The surface covered by this antibody Fv lay on an integrase from Pseudomonas, possibly a single domain of it. It consisted of helical stretches bearing several arginines, lysines and tyrosines, together with neighboring loops. All structures and binding effects described here were computed, so however plausible, they remain predictions and not measurements.

Target sequence: MALVGRRDGRNFDYGRQLSYAGPQALKDMFGGGHYGTVRAHCDRWLVFVKWCRSEEGPGVNDTRKIERQVLTNYVAHLRCLVERGGLAISTAQNRLSSVNRTIAVLPQPQLLADL

Starting design: VH: QVQLVQSGAEVKKPGSSVKVSCKASGYSVTSHFMNWVRQAPGQGLEWMGEIFFGNGDTYYNEKFKAKATITADKSTSTAYMELSSLRSEDTAVYYCARDLIDNPGALDYWGQGTTVTVSS VL: DIQMTQSPSSLSASVGDRVTITCRASQDIFFSLNWYQQKPGKAPKLLIYYTDRLQSGVPSRFSGSGSGTDFTFTISSLQPEDIATYFCQQDAKSPYTFGGGTKVEIK

In silico complex, binder last:
Amino acid sequence: MALVGRRDGRNFDYGRQLSYAGPQALKDMFGGGHYGTVRAHCDRWLVFVKWCRSEEGPGVNDTRKIERQVLTNYVAHLRCLVERGGLAISTAQNRLSSVNRTIAVLPQPQLLADL
Amino acid sequence: QVQLVQSGAEVKKPGSSVKVSCKASGYSVTSHFMNWVRQAPGQGLEWMGEIFFGNGDTYYNEKFKAKATITADKSTSTAYMELSSLRSEDTAVYYCARDLIDNPGALDYWGQGTTVTVSS
Amino acid sequence: DIQMTQSPSSLSASVGDRVTITCRASQDIFFSLNWYQQKPGKAPKLLIYYTDRLQSGVPSRFSGSGSGTDFTFTISSLQPEDIATYFCQQDAKSPYTFGGGTKVEIK
Repeated sequence: MALVGRRDGRNFDYGRQLSYAGPQALKDMFGGGHYGTVRAHCDRWLVFVKWCRSEEGPGVNDTRKIERQVLTNYVAHLRCLVERGGLAISTAQNRLSSVNRTIAVLPQPQLLADL
Repeated sequence: QVQLVQSGAEVKKPGSSVKVSCKASGYSVTSHFMNWVRQAPGQGLEWMGEIFFGNGDTYYNEKFKAKATITADKSTSTAYMELSSLRSEDTAVYYCARDLIDNPGALDYWGQGTTVTVSS
Repeated sequence: DIQMTQSPSSLSASVGDRVTITCRASQDIFFSLNWYQQKPGKAPKLLIYYTDRLQSGVPSRFSGSGSGTDFTFTISSLQPEDIATYFCQQDAKSPYTFGGGTKVEIK
């Protein structure tokens, strides 16, 4: 599976908007149906999108701007919430798992430096 | 409180253009899309497009892509929609509406609407 | 584009009645379905988003359910102030699209 959506006929045409692209990619990854599982992943993805758009986040709403640092900062954000008692560790783990699954099928800027 | 205030009603001749404004207040505009939705007399609602204030990214309903130009000025918290080459079928109420931040695409606050009348 | 077919187009009911409106999508929209209320001369008001999530400040007599292509909006006990036109709207795929509306009246 490609880590970045490709335009050569794979799961690549979800658009640039995070809140739209993530749910589309998740639905395709499960091949239709599986609504309870897909809904749970979408819900957690949208929590991440809310953080991305917030003033405390990176101010990002474009799939192509999700760089490694954005994900690293999200992990730190979740860790901070857990340490302060505002979030259960299991919830933080589920949120990160859902974000990772969604990122795996979205266009990503991992080719920024084709070194 | 969240408030979206639109510019006043317009009466236009066919072939002219109009620019509708939508000034937002009571929230941080840079984290939200502003959407434009039209409603022709006695008819339903049509989504025309949206713009993200944070970076100006703009998405259009293809049906309106040649008709409408959506812009935003985050320094004044104001979104704009310009309609070109007006025809009588462009007569409608035009709404701006912001998205719900944790469910973009759901429109939680709406402007009062701007009536554009194109005389035939 | 995803077509949203709403039924009925209008209905008449008594105060206290249970009112049900259906919305069908031409493609699988998962849970990406919202409901709006519009009173004459006013902008639409969001009632329910993501199928069944009640917007802040909306009375609990309003509810939504469904998934995939078939969705239902319910008013458990119709009130006089609920006279309005109700619209469903999908946000699964651009362009976002609305149902044709259901006009609800009191007998």

Residues are numbered sequentially along each chain, and binder residues are marked VH or VL. At the start, VH gathered around target R53, while VL lay against target Y35 and R39. Each candidate was made from the running best and compared with it.

For binding to the target, VL F30D was predicted to be strongly detrimental. In CDR-L1, the phenylalanine had packed against target Y35, V38, R39 and C42. With aspartate, the complex could not be modeled with confidence, so its new contacts were unknown. A short, charged side chain was probably a poor substitute for a ring on this largely nonpolar patch, even with an arginine nearby. The starting design remained the running best.

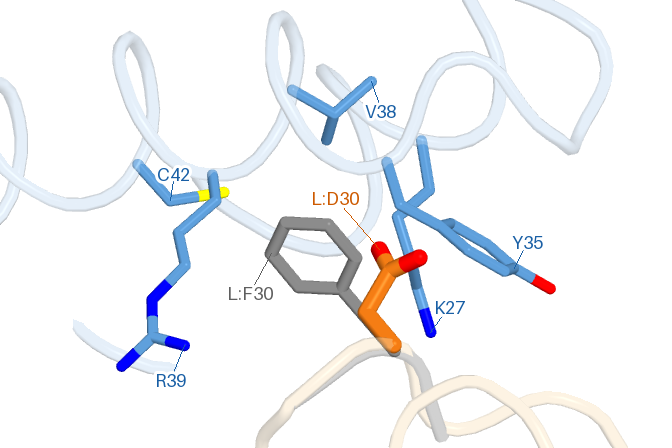
VL F30D laid onto the earlier design's pose near target Y35, V38, R39 and C42, with the old side chain gray, the new one orange and target residues blue. Each close-up shows one of several predicted models, with close polar atoms joined by dashes; some don't hold up in repeat predictions, and the text doesn't count them.

The effect of VH G54R on target engagement was a predicted improvement. The CDR-H2 glycine had made no lasting contact, whereas arginine hydrogen-bonded to the backbone of target S54 and G57 and rested against target G59. Its length and hydrogen-bond donors likely suited the loop's exposed carbonyls. Elsewhere, VH T30 gained a hydrogen bond to target E55, and a close approach between two negative charges, VH D57 and target D62, disappeared. This candidate became the running best.

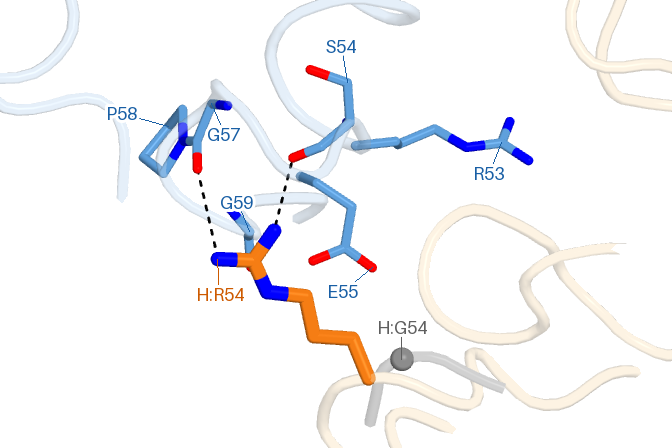
VH G54R beside the target segment from R53 to G59.

Within the binder, VH S31N sharply decreased predicted affinity. This CDR-H1 serine had hydrogen-bonded to target R53 through its own backbone and also bonded to that residue's backbone. Asparagine kept only the latter interaction, while pressing against target R53 and S54. VH R54 gained a bond to the same backbone, but VH T30 lost its bond to target E55. The larger side chain may have disturbed a close fit, and serine stayed.

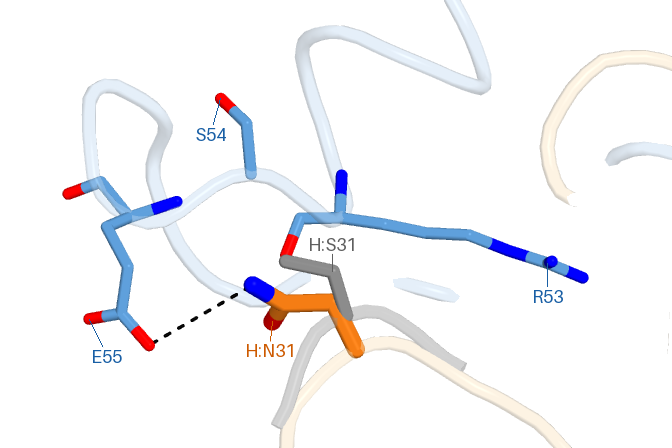
VH S31N with target R53, S54 and E55.

When VH Y59D was modeled, it appeared to impair binding. The CDR-H2 tyrosine had lain against target Q17, which aspartate hardly reached. VH D102 gained contact with target K50, while VL D28 lost a backbone hydrogen bond to target K27. Losing the ring's broad surface was a plausible cause, and the edit was dropped.

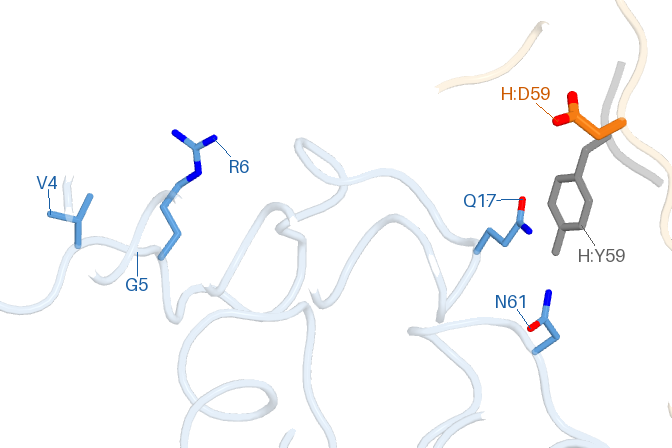
VH Y59D with target R6, Q17 and N61.

With VL Y96T, the binder was expected to bind much more readily. In the running best, this CDR-L3 tyrosine only grazed target Q17. Threonine likewise only grazed target Y20, although VL K93 now settled against target Q24. These small changes did not explain so large a gain, though removing a bulky ring may have let the loop sit better. The candidate became the running best.

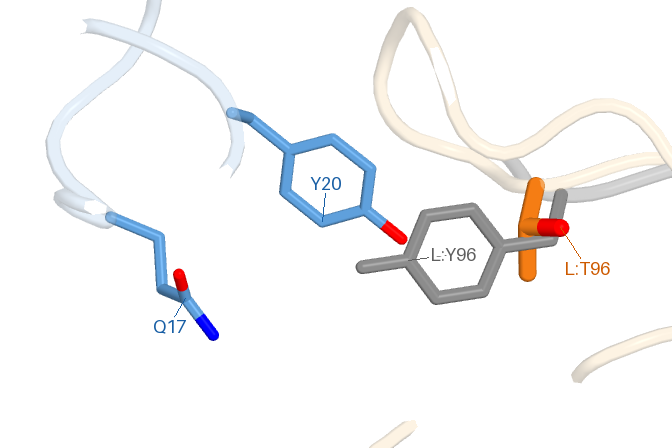
VL Y96T with target Q17 and Y20.

VH S28I seemed not to matter for predicted binding. By this stage the CDR-H1 serine had little contact with target E55, and isoleucine packed against it. A nonpolar side chain presumably had little to offer a charged glutamate, so the added contact brought no clear benefit. The running best was unchanged.

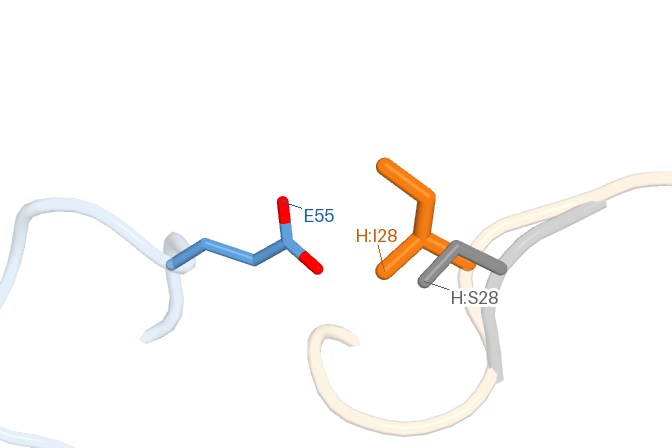
VH S28I beside target E55.

For binding, VH D102L was detrimental in the model. The CDR-H3 aspartate had formed a salt bridge with target K50. Leucine still touched the lysine but could not pair with its charge, which suggested that the charge pairing was worth more than packing alone. Aspartate was retained.

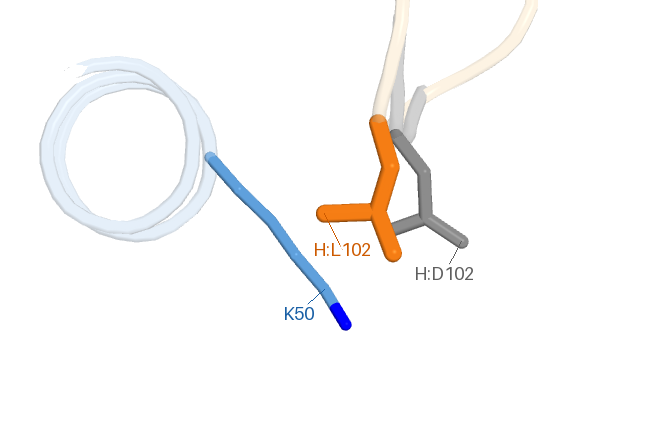
VH D102L beside target K50.

Computed target engagement fell with VH F52L. In CDR-H2, phenylalanine had packed against target R53, G59 and N61, whereas leucine only brushed R53 and N61. New hydrogen bonds, from VH R54 to the backbone of target R53 and from VH Y59 to target N61, did not compensate. Hydrophobicity alone was apparently insufficient without the ring's size and flat face, and the edit was discarded.

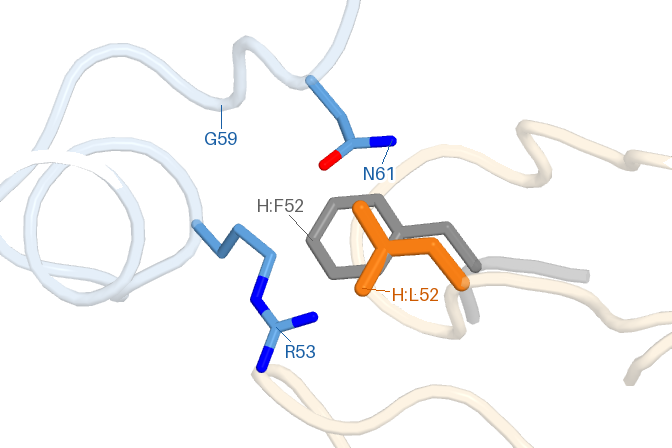
VH F52L with target R53, G59 and N61.

VL S94A did not appreciably alter predicted affinity. Both serine and alanine at this CDR-L3 position rested against target Y20, implying that the contact did not depend on the hydroxyl. The running best kept its serine.

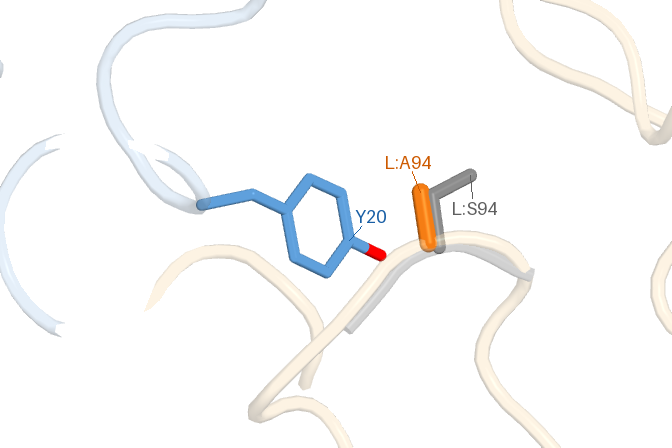
VL S94A beside target Y20.

Modeling VH F52N suggested severely impaired binding. The ring's packing on target R53, G59 and N61 gave way to a glancing contact with G59, and VH S31 lost its hydrogen bond to the backbone of target R53. VH S28 gained a hydrogen bond to target E55, and VH D57 a salt bridge with target K65, but these did not offset the losses. Together with leucine, the small, polar asparagine pointed to a need for a broad aromatic surface here. Phenylalanine stayed.

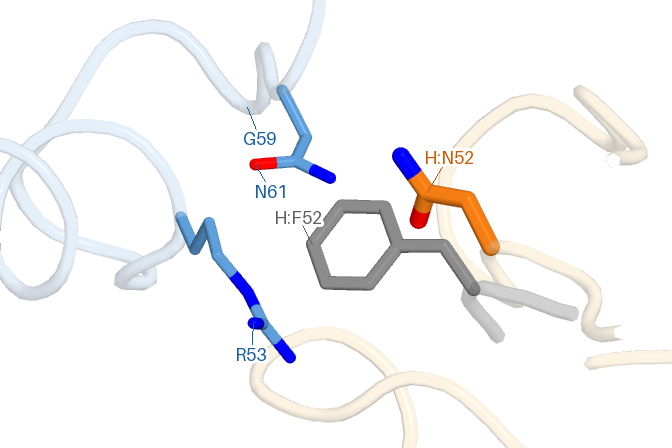
VH F52N with target R53, G59 and N61.

Carrying VH Y59S, the binder was predicted to bind less readily. Serine scarcely reached target Q17, where tyrosine had packed, although VH S28 gained a hydrogen bond to target E55. Since neutral serine and charged aspartate both fell short, the missing ring was a likelier explanation than charge. Tyrosine was kept.

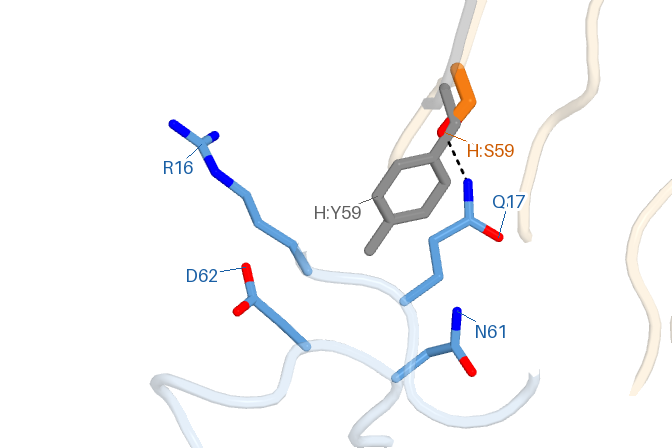
VH Y59S with target R16, Q17, N61 and D62.

VL A92F seemed to help predicted binding. The CDR-L3 alanine had only skimmed target Y20 and Q24. Phenylalanine lay against target P23, Q24 and K27, and its backbone hydrogen-bonded to Q24. Meanwhile, VL D28 exchanged its backbone hydrogen bond to target K27 for packing against it. The ring probably covered helical surface that alanine could not reach, using the proline and the nonpolar stems of the longer side chains. This candidate became the running best.

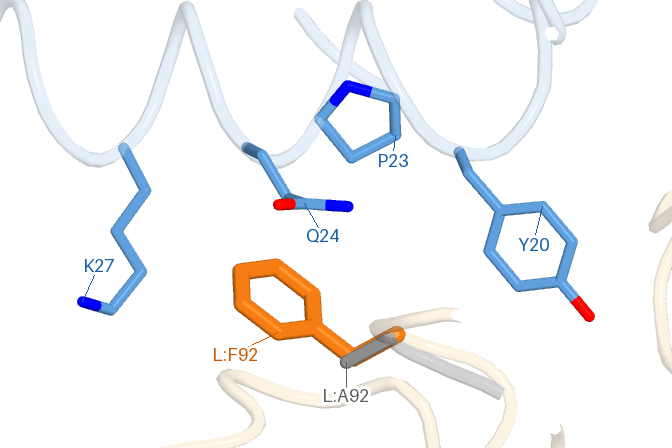
VL A92F with target Y20, P23, Q24 and K27.

For binding, VL F31Y was computed to be neutral. Both rings at this CDR-L1 position packed against target Y35 and R39, and the extra hydroxyl brought no new contact. The running best stood.

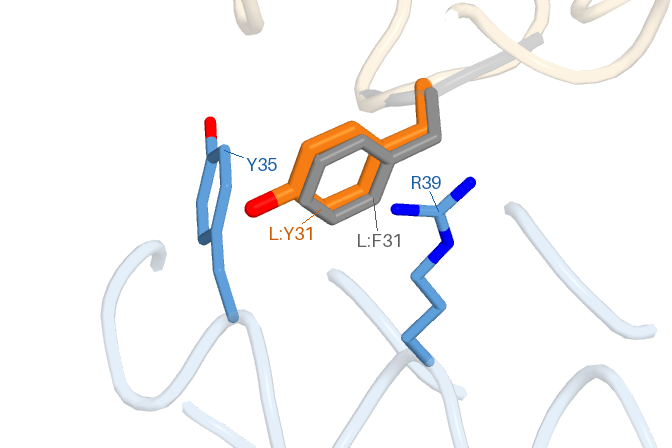
VL F31Y with target Y35 and R39.

With VL K93T, predicted engagement was comparable to the running best. The CDR-L3 lysine had rested on target Q24, while threonine made only faint contact with target Y20 and Q24. Neither the lysine's packing nor its charge appeared important, and the edit was not carried forward.

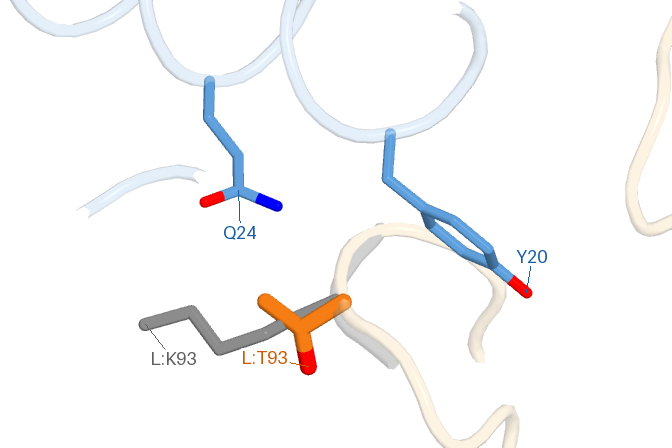
VL K93T with target Y20 and Q24.

The best design overall carried VH G54R + VL Y96T + VL A92F. Its interface was modeled with confidence, and its predicted binding was far better than that of the starting design.

Final design: VH: QVQLVQSGAEVKKPGSSVKVSCKASGYSVTSHFMNWVRQAPGQGLEWMGEIFFRNGDTYYNEKFKAKATITADKSTSTAYMELSSLRSEDTAVYYCARDLIDNPGALDYWGQGTTVTVSS VL: DIQMTQSPSSLSASVGDRVTITCRASQDIFFSLNWYQQKPGKAPKLLIYYTDRLQSGVPSRFSGSGSGTDFTFTISSLQPEDIATYFCQQDFKSPTTFGGGTKVEIK

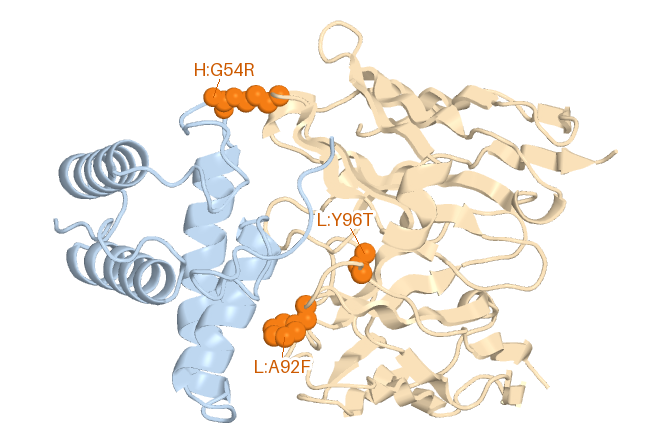
The whole final complex, with the target pale blue, the binder pale orange and side chains that differ from the start as orange spheres.

Taken together, the predictions favored aromatic rings at four places: VL F30 on the patch around target Y35 and V38, VL F92 on target P23, Q24 and K27, VH F52 on target R53, G59 and N61, and VH Y59 on target Q17. They also favored a long hydrogen-bond donor, VH R54, at the target's loop backbone, an acidic VH D102 opposite target K50, and a small VH S31 beside target R53. Threonine was strongly preferred to tyrosine at VL 96, for reasons that remained unclear.

Salt bridges from VH D99 to target R53, VL D52 to target R39 and VL R53 to target D43 also supported the modeled interface, though no edit tested them. VH 28 and VL 31, 93 and 94 each tolerated the one substitution tried. What the predictions argued against was shrinking the well-packed rings, enlarging VH S31, or trading the salt bridge to target K50 for nonpolar contact.